Engineer: The target is a MORN repeat-containing protein from Cryobacterium.

Target sequence: MPQLNDDHRPGGEHTERYADGGIKATGHRVNGELEGYWEWFRKDGSKMRSGYFSHSVQVGEWITYNRSSEPHKTTQLKPPPATG

Starting binder: MIIIIFIKAKGHRLRVVVKARFLKKTGQTLFEPSIYDKNTGDAMNTPFKSSLPKSKLKAFLFKRMKKEVEEFLQ

Co-folded model of the target and the binder:
């Protein structure tokens, strides 16, 4: 009955899946907002986009990938103000 | 508020559903777009925030979603 060491809280990690079980999106949420590194995948499993969030604001390096999962376009976005 | 946009691009049919919620504390609008490609089944949702006045949100949203669809189809 007690599963103290097996009681894995979903920390900030979040995974969304297609109906067939493949990963659609993965990353972290803090207080319901997206934080840190996030990845999105196409239905065929190829990587589609990756980037960073700070309080659900897109920041830092954002990469779009082609259907061979190779970087196609990279954009550097300004970080938000440090206050927050 | 929910906005539904149908886009045809590069031979694909896309449905974009944008949920928008005003955040009283910050005066920003949180946009939660969901792009669904009817041809491939691929989907993506990349939320963002904006402080634009209400009168400019529609034009901004269409421009932003067109750009997002182009990135999505790469």
């Amino acid at each position: 009955m007690p599963q103290l060491n097996d009681d894995h809280r979903p920390g900030g990690e979040h995974t969304e899946r297609y109906a067939d079980g493949g990963i659609k999106a993965t990353g972290h949420r803090v207080n319901g907002e997206l934080e840190g590194y996030w990845e999105w995948f196409r239905k065929d499993g190829s990587k589609m986009r990756s980037g960073y969030f700070s309080h659900s604001v897109q920041v830092g390096e954002w990469i779009t990938y082609n259907r061979s999962s190779e970087p196609h376009k990279t954009t550097q976005l300004k970080p938000p103000p440090a206050t927050g | 508020m929910i906005i539904i946009i149908f886009i045809k691009a590069k031979g694909h049919r896309l449905r974009v559903v944008v949920k928008a919620r005003f955040l009283k504390k910050t005066g920003q609008t949180l946009f939660e777009p969901s792009i669904y490609d009817k041809n491939t089944g691929d989907a993506m949702n990349t939320p963002f925030k904006s402080s634009l006045p209400k009168s400019k949100l529609k034009a901004f949203l269409f421009k932003r979603m067109k750009k997002e669809v182009e990135e999505f189809l790469q």

All structures and changes in binding here are predicted rather than measured.

If we swap in K49Y and E71D, does the binder hold onto the target any differently?

Analyst: Not really; predicted binding is about the same, so the starting design remains the parent. Binder K49 forms a salt bridge with target E33 and a hydrogen bond to the H55 backbone. Tyrosine trades these for packing against target S56 and V57, which may compensate. The shorter acid at binder position 71 keeps the salt bridge to target K73.

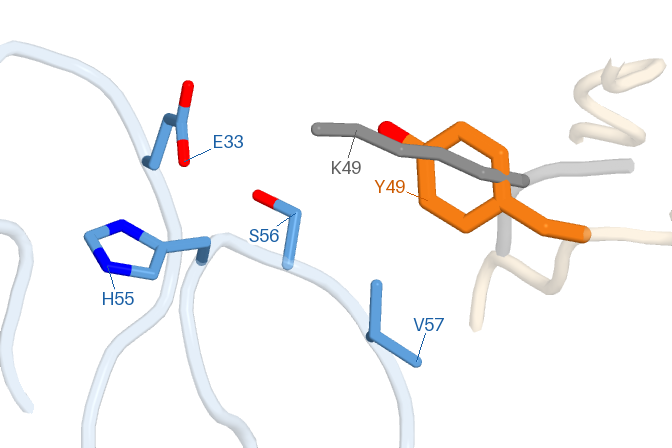
K49Y is shown with the old side chain gray, the new one orange, and target E33, H55, S56 and V57 blue. Here and below, any dashes link polar atoms that lie close in one sampled model; the text follows the consensus of the predictions, so the two can differ.

Engineer: What is the expected outcome of T46L with E71D?

Analyst: Probably improved binding, and both edits carry forward. On the binder's fourth strand, T46 rests against target W40 and W62. Leucine keeps both and also reaches F53 and Q58. Binder D71 still pairs with target K73, and binder R64 gains a hydrogen bond to target Q58. A larger nonpolar side chain plausibly suits this aromatic patch, though its effect is not isolated.

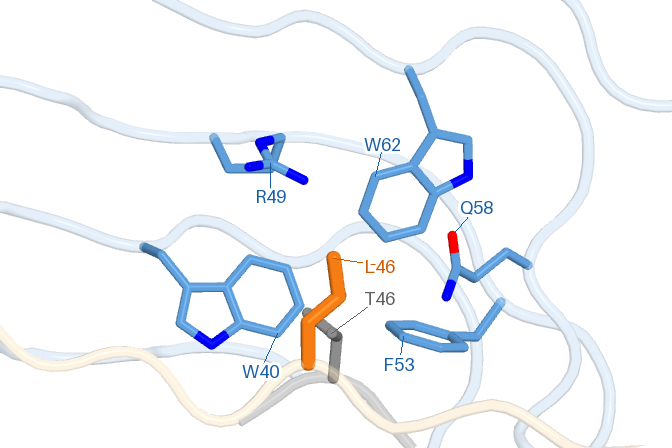
T46L is shown among target W40, R49, F53, Q58 and W62.

Engineer: Would a design with D37N and N45T outcompete the parent?

Analyst: Yes, it is predicted to, and it becomes the new parent. Binder position 37 has no lasting target contact in either form. At position 45, a hydrogen bond to target E16 gives way to a backbone hydrogen bond with target W40, while binder L46 loses contact with target F53. These changes do not reveal which edit helps.

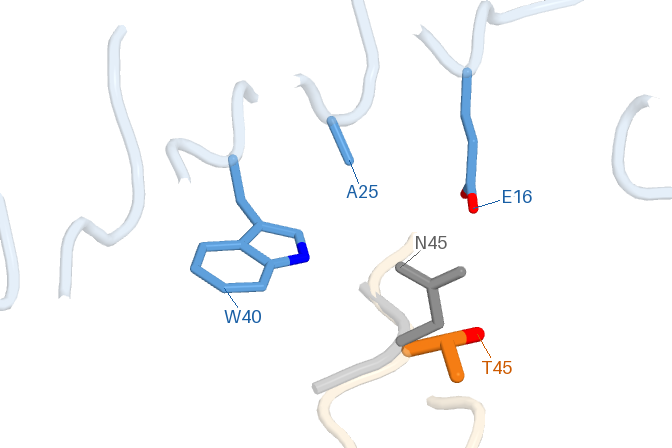
N45T appears beside target E16, A25 and W40.

Engineer: Is L46A with K49L favourable or unfavourable for binding?

Analyst: Strongly unfavourable in the prediction, so the parent stays. The binder shifts, and A46 touches target R49 instead of W40 and W62. Binder L49 gives up the links to target E33 and H55, lying against V57 and Q58 with a backbone hydrogen bond to the latter. Alanine may be too small to cover the tryptophans, but either edit could contribute.

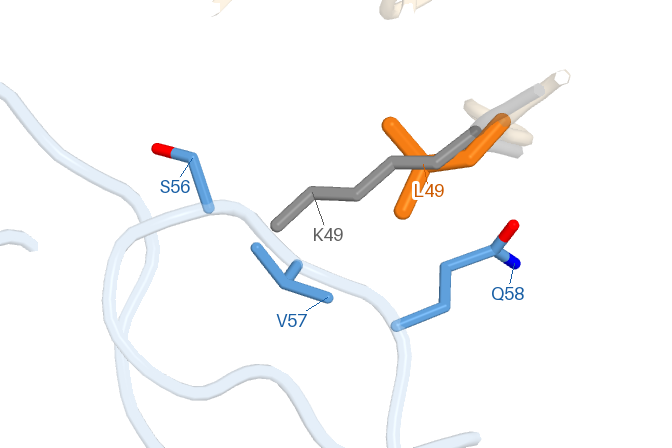
K49L is shown near target S56, V57 and Q58, with the old binder laid onto the new pose.

Engineer: True or false: with L46I and F72Y, the binder holds on as well as the parent.

Analyst: False; predicted binding is far weaker. Like alanine, I46 leaves target W40 and W62 for R49. On the binder's helix, Y72 still meets target M48. Isoleucine branches closer to the backbone than leucine, so shape may matter at 46, although the added hydroxyl at 72 could also carry a cost.

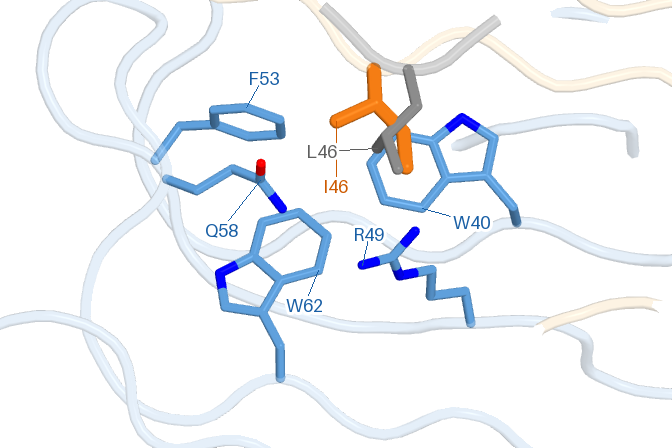
L46I is drawn with target W40, R49, F53, Q58 and W62.

Engineer: If we swap in T40D and D42Q, does the hold change?

Analyst: Yes, it is predicted to weaken greatly, with no reliable bound arrangement. In the parent, binder D42 lies against target R42, hydrogen-bonds to the K43 backbone and forms a salt bridge with R67. Glutamine removes a charge that seems suited to this basic loop. Binder T40 only grazes target K43 and R67, and the new acid there does not rescue the design.

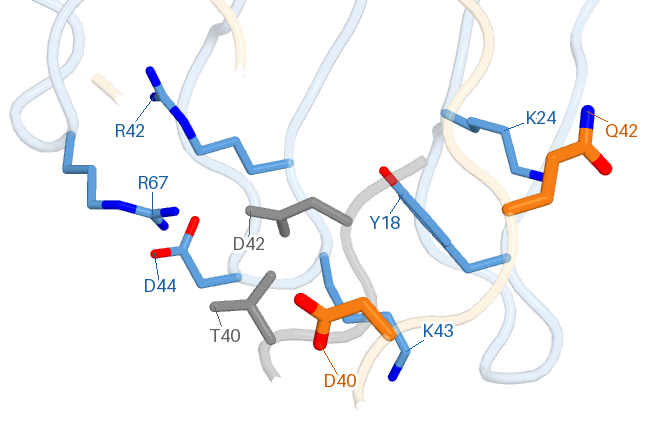
D42Q and T40D are laid onto the parent's pose near target R42, K43, D44 and R67.

Engineer: What should we expect from A20I with P33L?

Analyst: Better predicted binding, making this the new parent. These positions lie on the binder's second and third strands, and neither keeps contact with the target before or after. Binder P47 gains packing against target S56. The edits might act through the binder's own fold, but the contacts do not settle that.

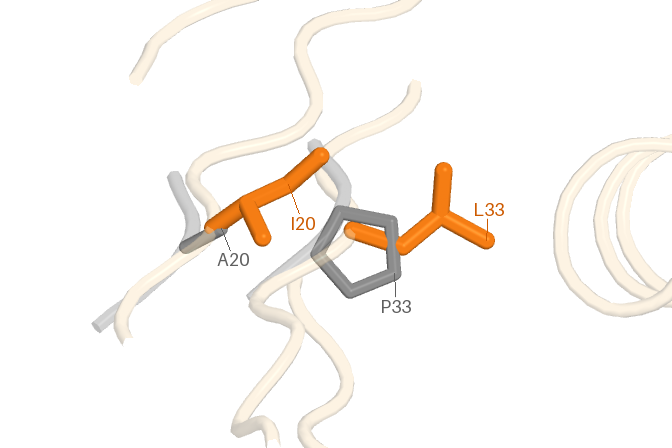
A20I and P33L are shown with no target residue close enough to draw.

Engineer: Would D42I with K49E outcompete the parent?

Analyst: No, it is expected to lose by a wide margin, and the binder cannot be placed with confidence. Isoleucine cannot reproduce the polar links from binder D42 to target K43 and R67. K49E puts an acid where lysine pairs with target E33, which could cause repulsion. Either edit might account for the loss.

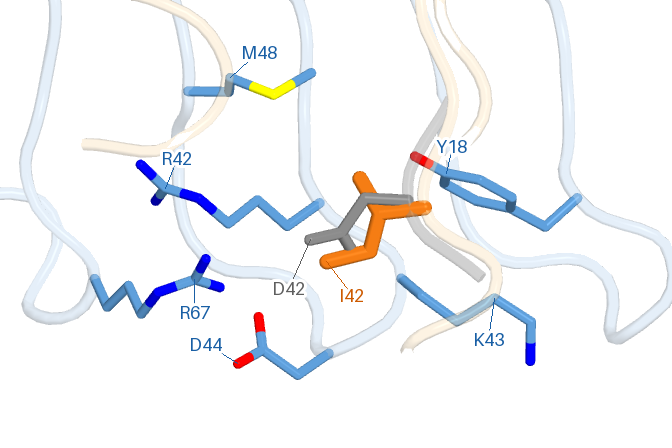
D42I is overlaid on the parent's pose beside target R42, K43, D44 and R67.

Engineer: Are A43L and E68L together favourable or unfavourable?

Analyst: Very unfavourable for modelled binding. Binder L43 retains alanine's backbone hydrogen bond to target Y18 and its packing against K24. On the helix, binder E68 loses its salt bridge to target R49, which leucine hardly reaches. That lost pairing is the most visible cost, but extra bulk at 43 may matter too.

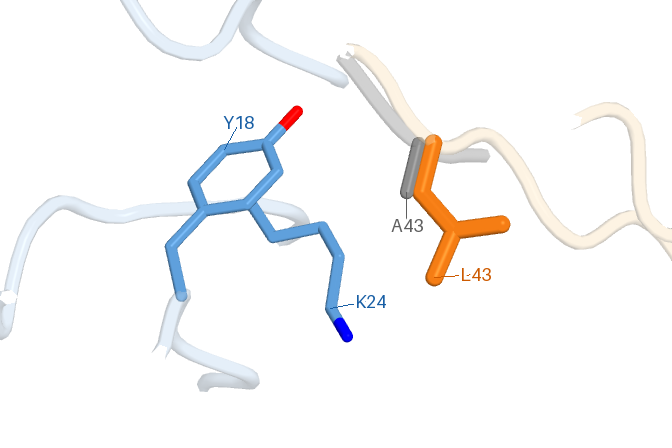
A43L appears next to target Y18 and K24.

Engineer: True or false: with T45N and D71E, binding matches the parent's.

Analyst: True; it is predicted to bind about as well, and the parent is kept. Both edits restore starting residues. Binder N45 retains the backbone hydrogen bond to target W40, so that bond does not require threonine. Binder E71 keeps target K73 and adds a salt bridge to R49 and a hydrogen bond to T64, without an evident net benefit.

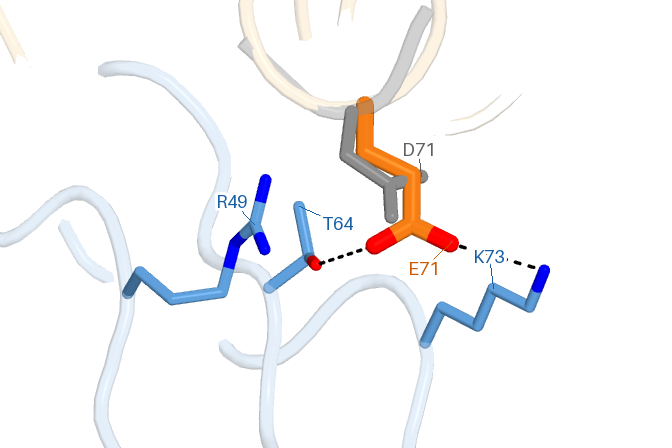
D71E is shown with target R49, T64 and K73.

Engineer: Does swapping in D42V and E68D alter the binder's hold?

Analyst: Yes, the computed hold is much poorer, and no dependable pose emerges. Valine at binder position 42 has no charge to offer target R67. Aspartate at 68 keeps its charge but may be too short to reach target R49. Without a trustworthy structure, both explanations remain inferences.

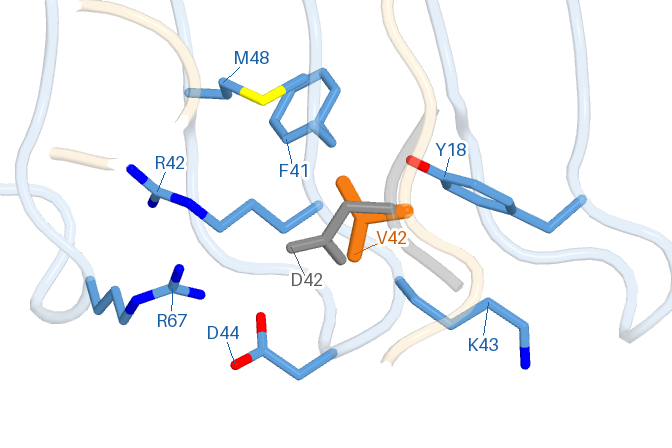
D42V is placed on the parent's pose near target R42, K43, D44 and R67.

Engineer: What is the expected outcome of P47A with D71E?

Analyst: Probably diminished binding. Binder P47 nestles against target L34, F53 and S56, and alanine loses F53. Binder E71 still pairs with target K73, while binder Q74 loses its hydrogen bond to target H72. Since D71E is tolerated alongside T45N, the missing proline ring is the likelier cause.

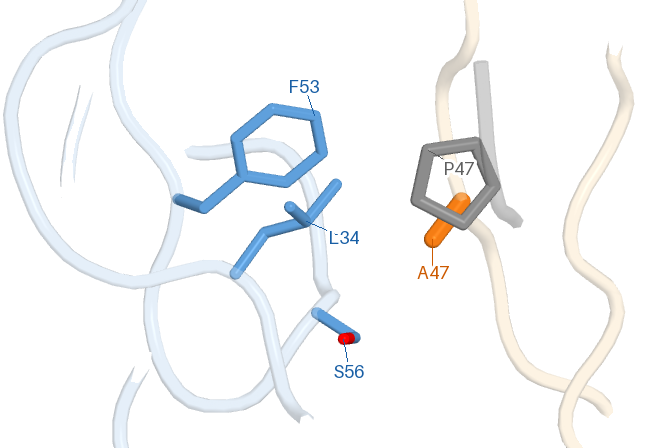
P47A is drawn beside target L34, F53 and S56.

Engineer: Would a design carrying D42R and L73I beat the parent to the target?

Analyst: No, it is predicted to fall far behind, with no convincing docked position. Arginine at binder position 42 would bring positive charge toward target R42, K43 and R67, making repulsion plausible. Binder L73 only brushes target R67, though an effect of isoleucine on the helix cannot be excluded.

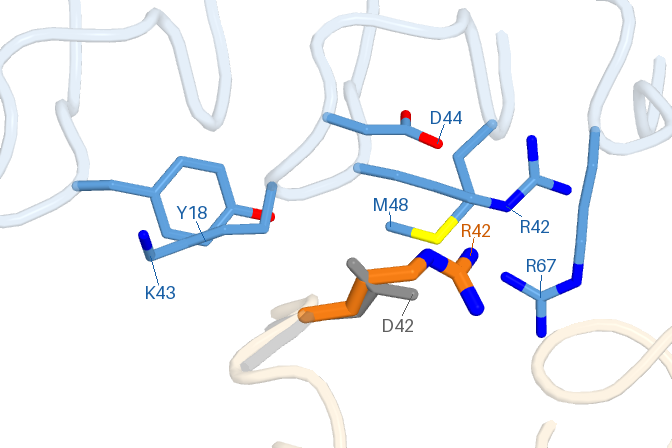
D42R is laid onto the parent's pose among target R42, K43, D44 and R67.

Engineer: Is R64T with D71Q favourable or unfavourable?

Analyst: Neither; it looks neutral in the prediction, and the parent stays. Binder position 64 loses its hydrogen bond to target Q58. Binder Q71 exchanges the salt bridge with target K73 for packing against target R49 and a hydrogen bond to target T64. Binder F48 also gains contact with target Q58, so the lost links appear replaceable.

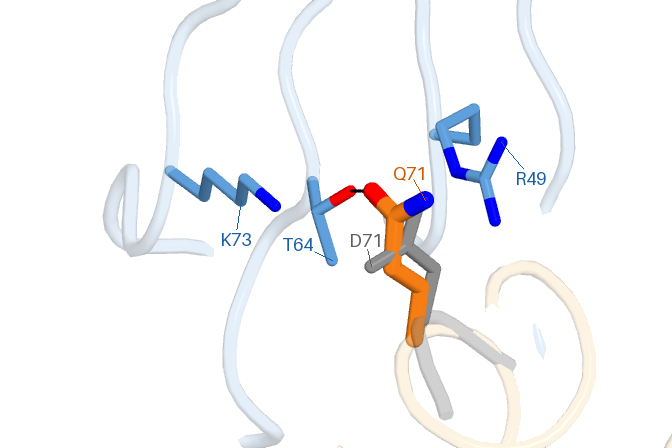
D71Q appears with target R49, T64 and K73.

Engineer: True or false: F48A with F72K binds as well as the parent.

Analyst: False; predicted binding drops sharply, and the bound arrangement is uncertain. Binder F72 sits against target M48, a nonpolar partner that probably suits a ring better than a charged lysine. Binder F48 only skims target S56 and Q58, but it might support the binder's fold, so neither edit can be singled out.

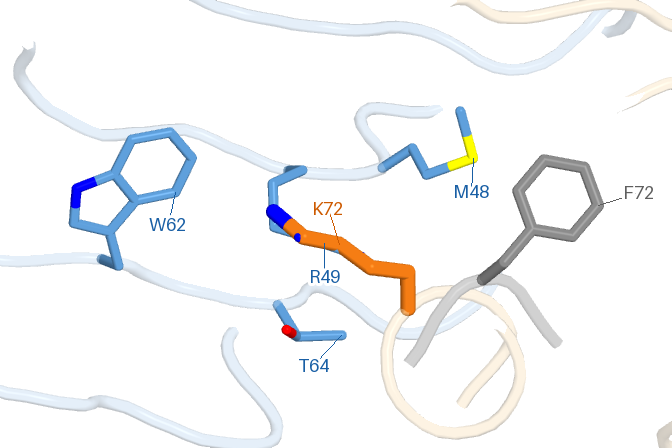
F72K is overlaid on the parent's pose near target M48, R49, W62 and T64.

Engineer: If we swap in E68L and L73A, is the hold any different?

Analyst: Yes, it is modelled as weaker. Binder position 68 again loses its salt bridge to target R49, and A73 gives up a marginal contact with target R67. Binder R64 and Q74 also lose contacts with target Q58 and T64, respectively. Both designs containing E68L do worse, suggesting that the acid matters, although it never changes alone.

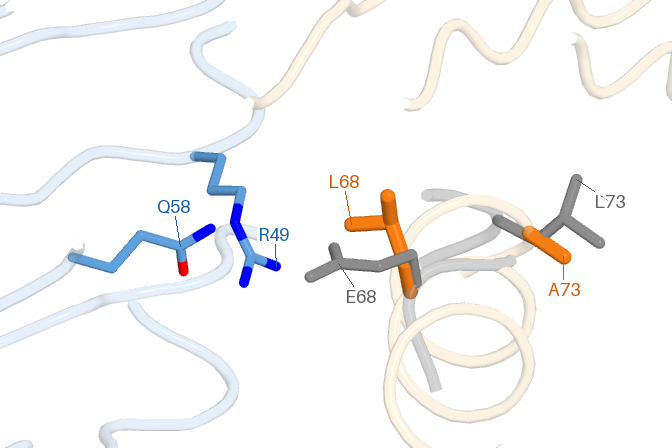
E68L and L73A are shown with target R49 and Q58.

Engineer: What do we expect from D42E with L46H?

Analyst: Greatly diminished binding, by prediction. Binder E42 keeps the salt bridge to target R67 but loses the hydrogen bond to the K43 backbone. Binder H46 retains leucine's partners, adds target R49 and F53, and hydrogen-bonds to Q58, while binder R64 comes near the like-charged target R49. The longer acid may fit poorly, or polar histidine may suit the aromatic patch less well despite its added contacts.

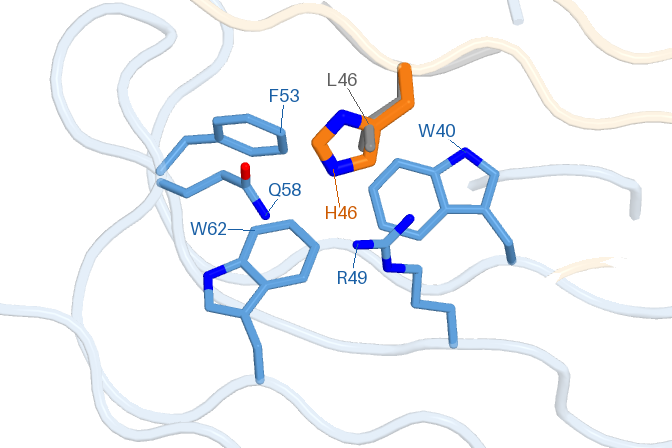
L46H is shown among target W40, R49, F53, Q58 and W62.

Engineer: Would P47S with K49Y outcompete the parent?

Analyst: No, it is expected to lose heavily. Binder S47 no longer packs against target L34 and F53, and Y49 trades target E33 and H55 for V57. Binder L46 also comes away from target W40 and W62. K49Y is tolerated in an earlier design, so I suspect proline helps position this stretch of strand.

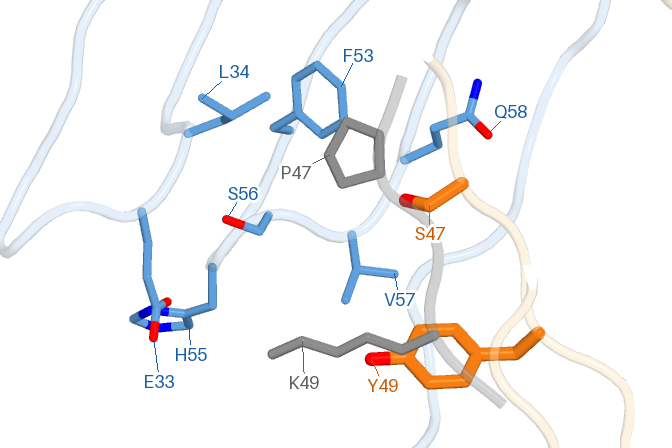
P47S and K49Y appear near target E33, L34, F53, H55 and V57.

Engineer: Is H12Y with M44W favourable or unfavourable?

Analyst: Unfavourable for predicted binding. Binder position 12 scarcely meets target R67 either way. Binder W44 keeps methionine's partners, target W40, M48 and R49, but binder T45 and L46 both lose their contacts with W40. The rigid, bulky ring may displace its neighbours where flexible methionine fits.

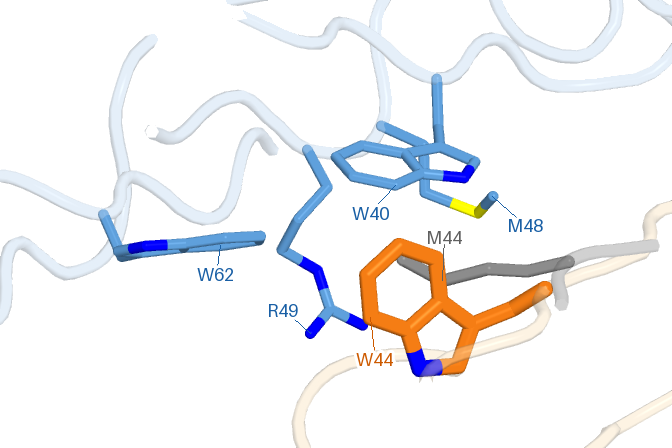
M44W is drawn with target W40, M48, R49 and W62.

Engineer: Which design is best overall?

Analyst: The one carrying A20I, P33L, D37N, N45T, T46L and E71D. It is predicted to bind far better than the start, with a confidently modelled interface.

Final binder: MIIIIFIKAKGHRLRVVVKIRFLKKTGQTLFELSIYNKNTGDAMTLPFKSSLPKSKLKAFLFKRMKKEVEDFLQ

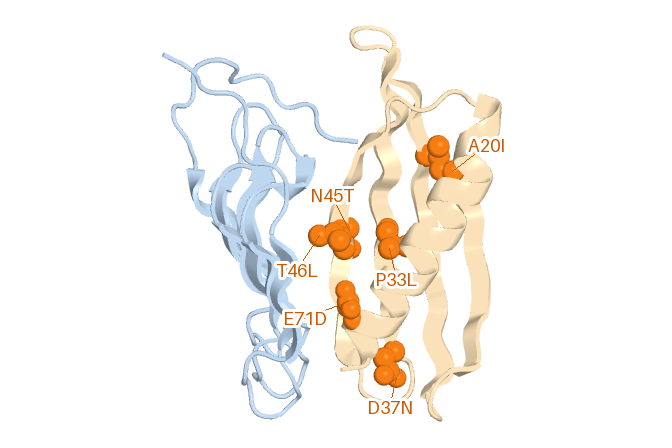
The final complex shows the target in pale blue and the binder in pale orange, with side chains that differ from the start as orange spheres.

Engineer: What does this target want from a binder?

Analyst: The predictions favour a strand with a nonpolar middle and charged ends. Binder M44, L46 and P47 cover the surface formed by target L34, W40, M48, F53 and W62, apparently calling for a flexible chain at 44, leucine's shape at 46 and proline's ring at 47. Binder D42 supplies a short acid for the target's basic loops, and positions 43 and 45 supply backbone hydrogen bonds. Binder K49 pairs with target E33, though tyrosine can be tolerated there.

On the binder's helix, the predictions favour glutamate at 68 facing target R49 and phenylalanine at 72 against target M48. Binder positions 45, 64 and 71 look more permissive, and I20 and L33 are worth keeping together despite making no steady contact.

They argue against replacing binder D42, L46 or P47, adding bulk at 43 or 44, removing the acid at 68, or making 72 more polar. Because the edits come in pairs, each preference is an inference, best supported at 42 and 46, where several different replacements accompany large predicted losses.